Side-chain swaps in an antibody Fv against a pilus assembly protein

The target is a pilus assembly protein from Gammaproteobacteria: MKVLFDLNILLDVMQQREAFYAASAAALSKSLNKECEGLVPGRAVTTLHYLLSRYTNKQKADEGIDFLLDHFVVVNAESDVFRNARQLAMKDFEDAVVASIAAKAGCDVIVTRNINDFKQSPVPALLPQEFLERLS

The starting Fv is: VH: QVQLVQSGAEVKKPGASVKVSCKASGYNFTDYYIHWVRQAPGQGLEWVGWIDPGSGRTFYAQKFRGRVTMTRDTSISTAYMELSRLRSDDTAVYYCARPEPQLFFLYLEYWGRGTLVTVSS VL: QAVLTQPPSVSGAPGQRVTISCTGSSSSSIAPGGAHWYQQLPGTAPKLLIYGNKYRPSGVPDRFSGSKSGTSASLAITGLQAEDEADYYCQSNSVLVRSLVFGGGTQLTVL

The site is mostly helical. Its hydrophobic surface includes target Met14, Leu28, Leu32, Phe67 and Phe72, with polar Gln16, Glu18, Lys60 and Glu63 nearby. HC and LC mark the antibody's heavy and light chains, each numbered sequentially. All structures and binding changes here are computational predictions, not experimental observations.

The first mutant combines HC glutamine 102 to isoleucine with LC arginine 98 to serine, and is predicted to bind worse than the start. HC Gln102, in CDR-H3, hydrogen bonds to the backbone of target Lys60, while LC Arg98, in CDR-L3, lies against target Tyr21. Isoleucine cannot make that side-chain bond and serine has little reach, so either could be responsible. The mutant cannot be placed reliably on the target.

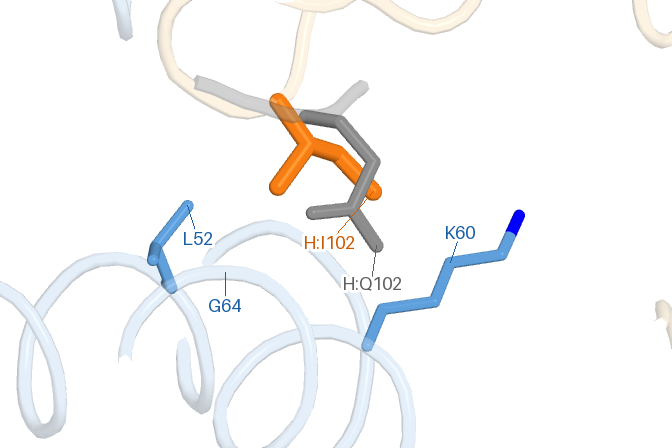
HC glutamine 102 to isoleucine near target Leu52, Lys60 and Gly64, with the old side chain gray, the new one orange and the target blue. The close-ups each come from a single predicted structure, whose polar contacts are dashed; some don't hold up in repeat predictions, and the text doesn't count them.

HC phenylalanine 104 to serine, paired with LC leucine 96 to isoleucine, is computed to be highly unfavorable. The CDR-H3 ring sits among target Leu28, Leu32, Phe67 and Phe72, whereas LC Leu96 only grazes the target. Losing the ring is the likelier cause, though the swaps are not separated and no dependable binding geometry emerges.

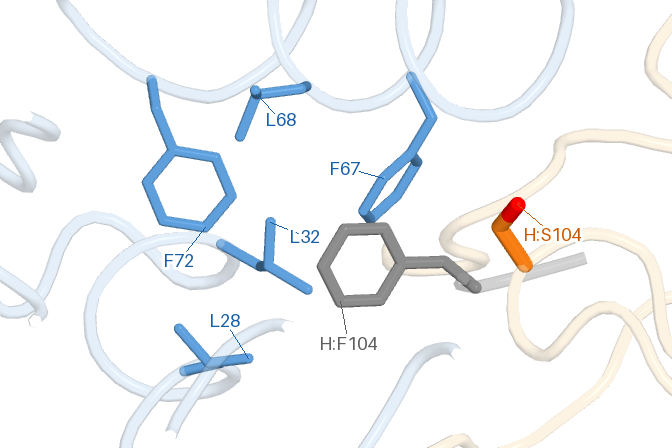
HC phenylalanine 104 to serine among target Leu28, Leu32, Phe67 and Phe72.

With LC asparagine 53 to aspartate, in CDR-L2, predicted affinity is higher. Neither residue keeps contact with the target, so the effect is presumably indirect. Elsewhere, HC Tyr32 gains a hydrogen bond to the backbone of target Tyr55, and HC Leu103 reaches target Leu10 and Val13. This becomes the best design so far.

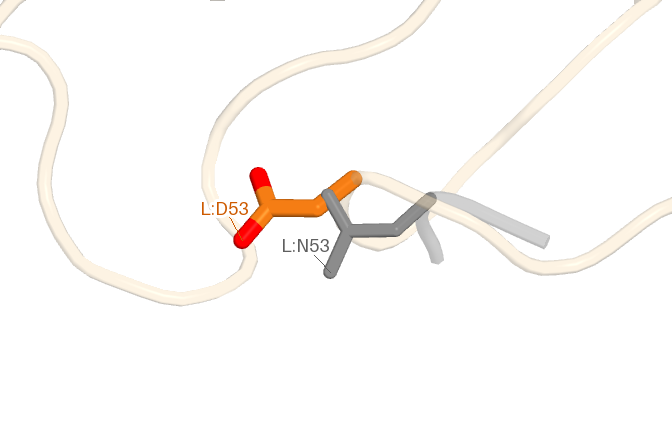
LC asparagine 53 to aspartate, with no target residue close enough to draw.

On that background, HC phenylalanine 104 to isoleucine is predicted to bind far worse. Isoleucine still touches target Leu32 and Phe67 but gives up Leu28, Leu68 and Phe72, and HC Gln102 loses its hydrogen bond. Hydrophobicity alone seems insufficient: this pocket appears to need the breadth of the ring.

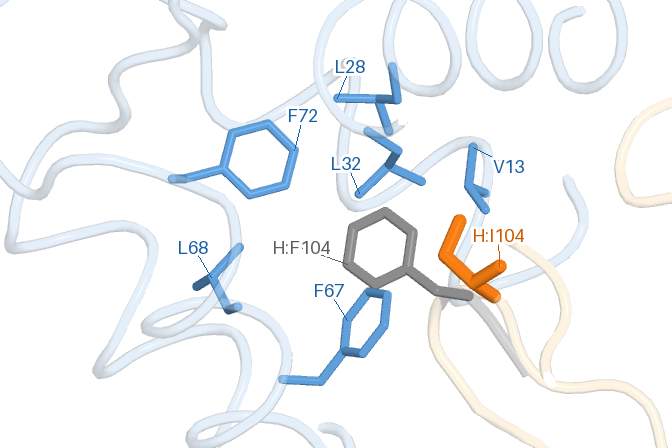
HC phenylalanine 104 to isoleucine among target Leu28, Leu32, Phe67, Leu68 and Phe72.

Next door, HC leucine 103 to phenylalanine is computed to be unfavorable. The ring keeps target Leu10 and Met14 and trades Val13 for Leu68. Meanwhile HC Tyr32 loses its bond to target Tyr55, and HC Tyr33 leaves target Gln16, suggesting that the extra bulk is accommodated at the expense of CDR-H1.

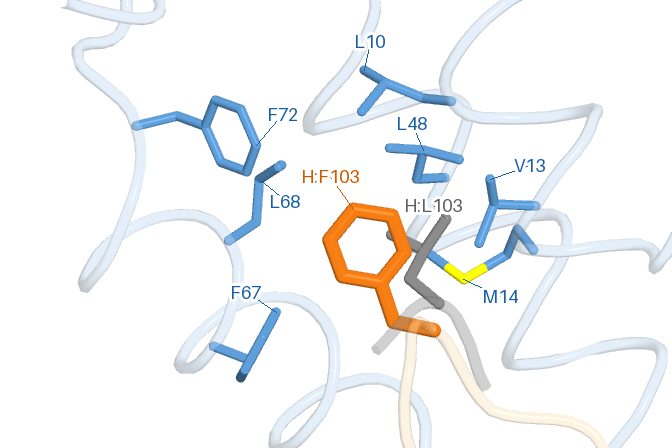
HC leucine 103 to phenylalanine near target Leu10, Val13, Met14 and Leu68.

Changing HC glutamine 102 to glutamate and HC leucine 103 to aspartate is predicted to be severely damaging. There is no trustworthy model of this complex, but the chemistry suggests reasons. Glutamate cannot donate a hydrogen bond to the backbone of target Lys60, and aspartate would bury a charge against target Leu10, Val13 and Met14.

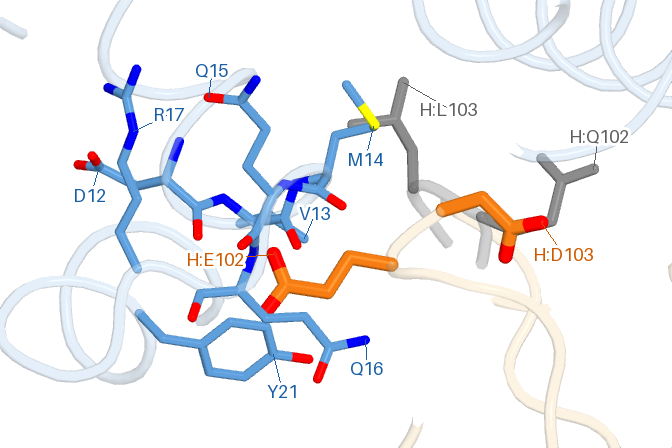
HC glutamine 102 to glutamate and leucine 103 to aspartate, overlaid on the earlier pose near target Val13, Met14 and Gln16.

LC proline 32 to arginine with LC arginine 56 to leucine lowers predicted affinity. In CDR-L1, the proline rests on target Phe67 and His71, while its replacement meets Asn33 instead. In CDR-L2, position 56 loses its backbone hydrogen bond to target Gln59. HC Gln102 and Leu103 also lose contacts, so the Fv may shift, and neither swap can be blamed alone.

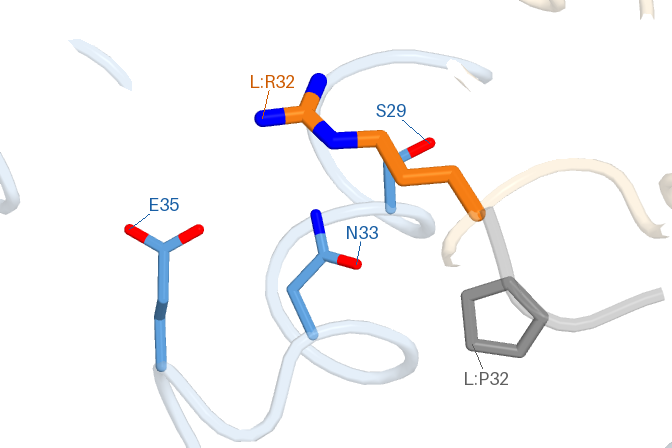
LC proline 32 to arginine near target Ser29, Asn33 and Glu35, with the old binder overlaid on the new pose.

LC valine 95 to leucine, in CDR-L3, is predicted to be advantageous. Both residues make the same backbone hydrogen bond to target Tyr21, so the contacts do not explain the gain. The swap is carried forward alongside LC Asp53.

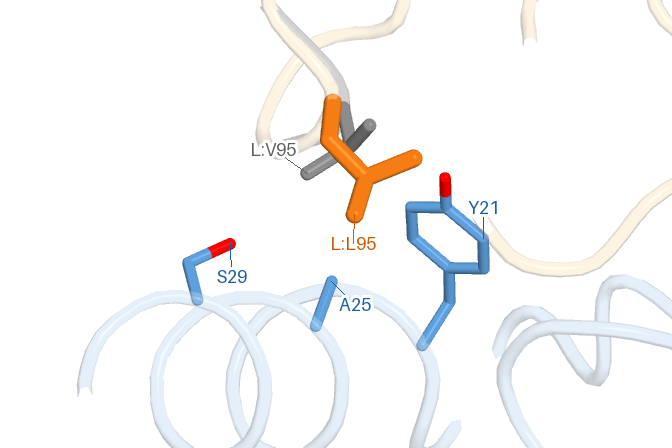
LC valine 95 to leucine near target Tyr21, Ala25 and Ser29.

HC proline 101 to asparagine is predicted to bind better than the best design so far. This CDR-H3 position exchanges packing against target Tyr55 and Thr56 for a hydrogen bond to target Gln16, and LC Tyr51 settles against target Glu63. An amide plausibly suits this polar edge, and removing proline may also let the loop relax. The swap is kept.

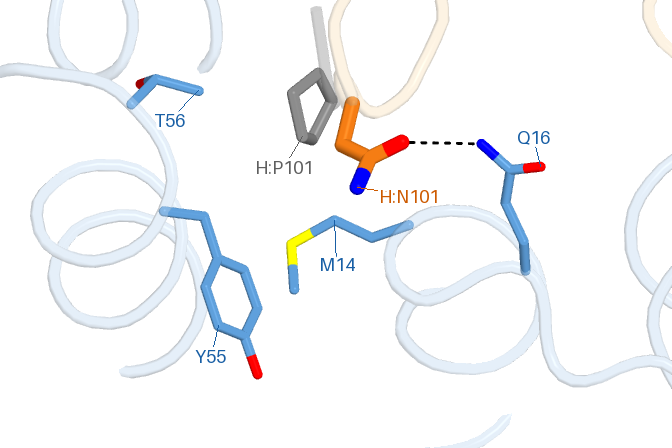
HC proline 101 to asparagine near target Gln16, Tyr55 and Thr56.

HC leucine 103 to phenylalanine, now with LC leucine 96 to valine, is computed to be favorable. The ring keeps target Leu10 and Met14 and loses Val13, but this time reaches Leu48 and Leu52. LC Val96 covers target Ala22, Ala25 and Ala26, where leucine meets only Ala22, and HC Gln102 adds a hydrogen bond to target Glu63. Since phenylalanine alone was unfavorable earlier, the difference could come from the valine, the intervening swaps or both. The pair joins the best design so far.

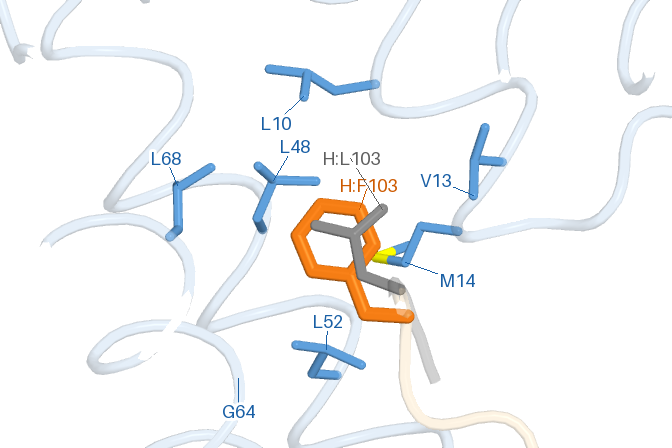
HC leucine 103 to phenylalanine near target Leu10, Met14, Leu48 and Leu52.

For LC tyrosine 55 to lysine, in CDR-L2, predicted affinity is much lower. Both side chains lie against target Glu63, but lysine forms no salt bridge despite its charge. CDR-H3 gains a contact with target Val13 while losing others with Leu52, Thr56 and the Lys60 backbone. The tyrosine may help hold the Fv in position.

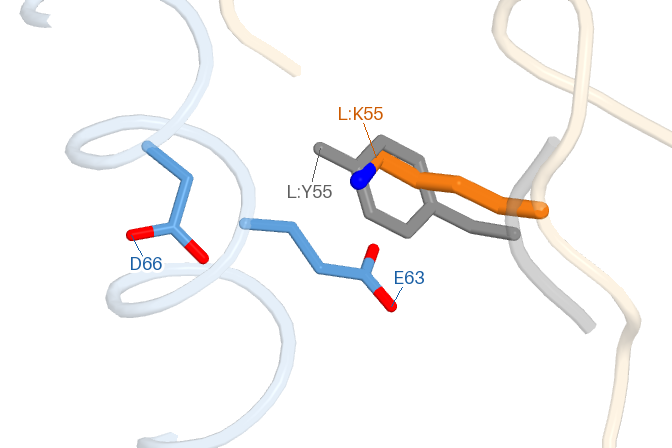
LC tyrosine 55 to lysine beside target Glu63 and Asp66.

LC valine 96 to tryptophan is predicted to be very damaging. It touches the same target Ala22, Ala25 and Ala26, so the contacts offer no clear explanation. A large indole may simply be too crowded against this helix face.

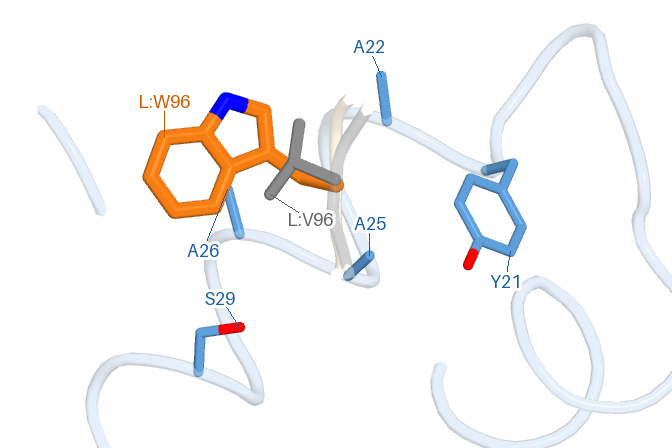
LC valine 96 to tryptophan facing target Ala22, Ala25 and Ala26.

HC phenylalanine 105 to tryptophan, in CDR-H3, is predicted to bind worse. It retains target Phe67 and adds Glu63, but LC Arg56 loses its backbone bond to target Gln59. The larger ring may nudge the light chain out of place.

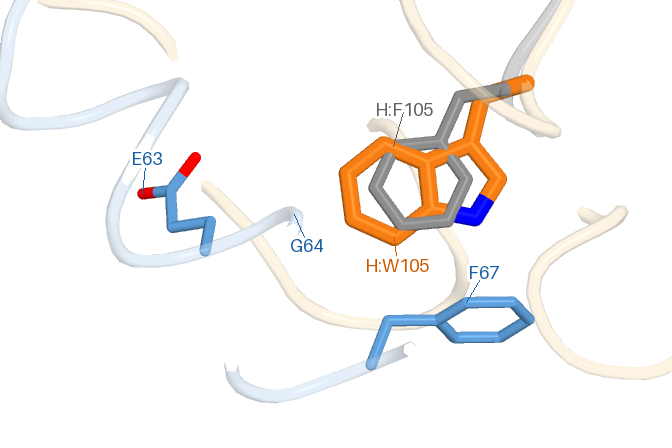
HC phenylalanine 105 to tryptophan near target Glu63, Gly64 and Phe67.

HC tyrosine 107 to leucine is computed to be strongly unfavorable. The tyrosine only brushes target Lys60, yet without it the binding geometry becomes uncertain. Direct contact hardly accounts for this, so the ring perhaps supports the shape of CDR-H3.

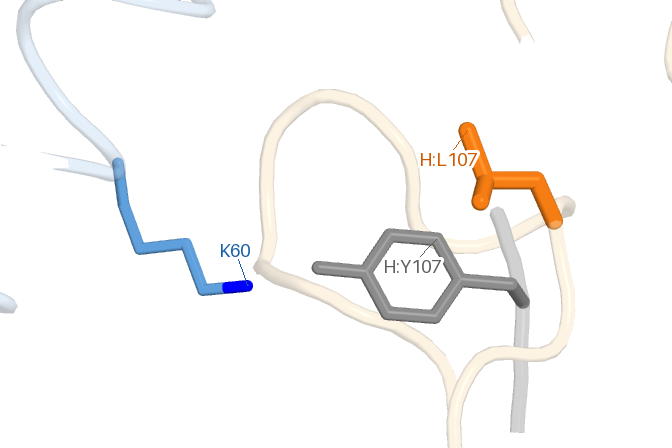
HC tyrosine 107 to leucine near target Lys60.

The best design overall carries HC Asn101 and Phe103 with LC Asp53, Leu95 and Val96, and is predicted to bind far better than the start: VH: QVQLVQSGAEVKKPGASVKVSCKASGYNFTDYYIHWVRQAPGQGLEWVGWIDPGSGRTFYAQKFRGRVTMTRDTSISTAYMELSRLRSDDTAVYYCARPENQFFFLYLEYWGRGTLVTVSS VL: QAVLTQPPSVSGAPGQRVTISCTGSSSSSIAPGGAHWYQQLPGTAPKLLIYGDKYRPSGVPDRFSGSKSGTSASLAITGLQAEDEADYYCQSNSLVVRSLVFGGGTQLTVL

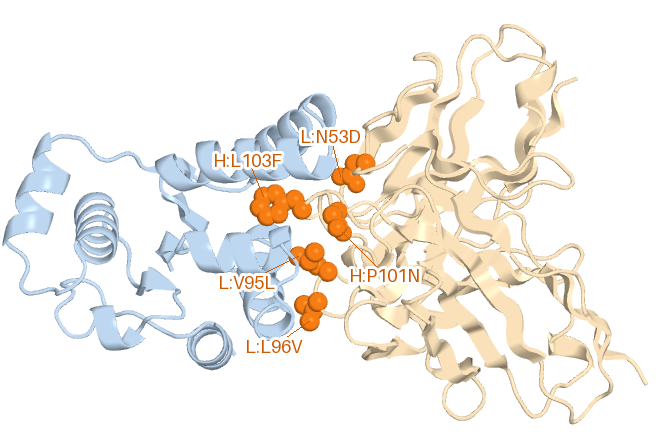
The final complex, with the target pale blue, the Fv pale orange and the changed side chains as orange spheres.

Against this target, the predictions favor a hydrophobic CDR-H3 tip. HC Phe104 fills the patch around target Leu28, Leu32, Phe67 and Phe72, HC Phe105 rests on target Phe67, and HC 103 covers target Leu10 and Met14 with leucine or, depending on context, phenylalanine. Around that core they favor polar partners: amides at HC 101 and 102 for target Gln16, Lys60 and Glu63, HC Glu100 and Glu109 for target Lys60, and HC Arg57 and LC Arg98 for target Glu18, though those salt bridges are not tested individually.

On the light chain, the predictions prefer aspartate at 53, tyrosine at 55, leucine at 95 and a compact side chain at 96 against the target's alanines. They argue against shrinking HC Phe104, placing acids at HC 102 and 103 together, putting tryptophan at HC 105 or LC 96, and treating HC Tyr107 as dispensable because it makes so little contact.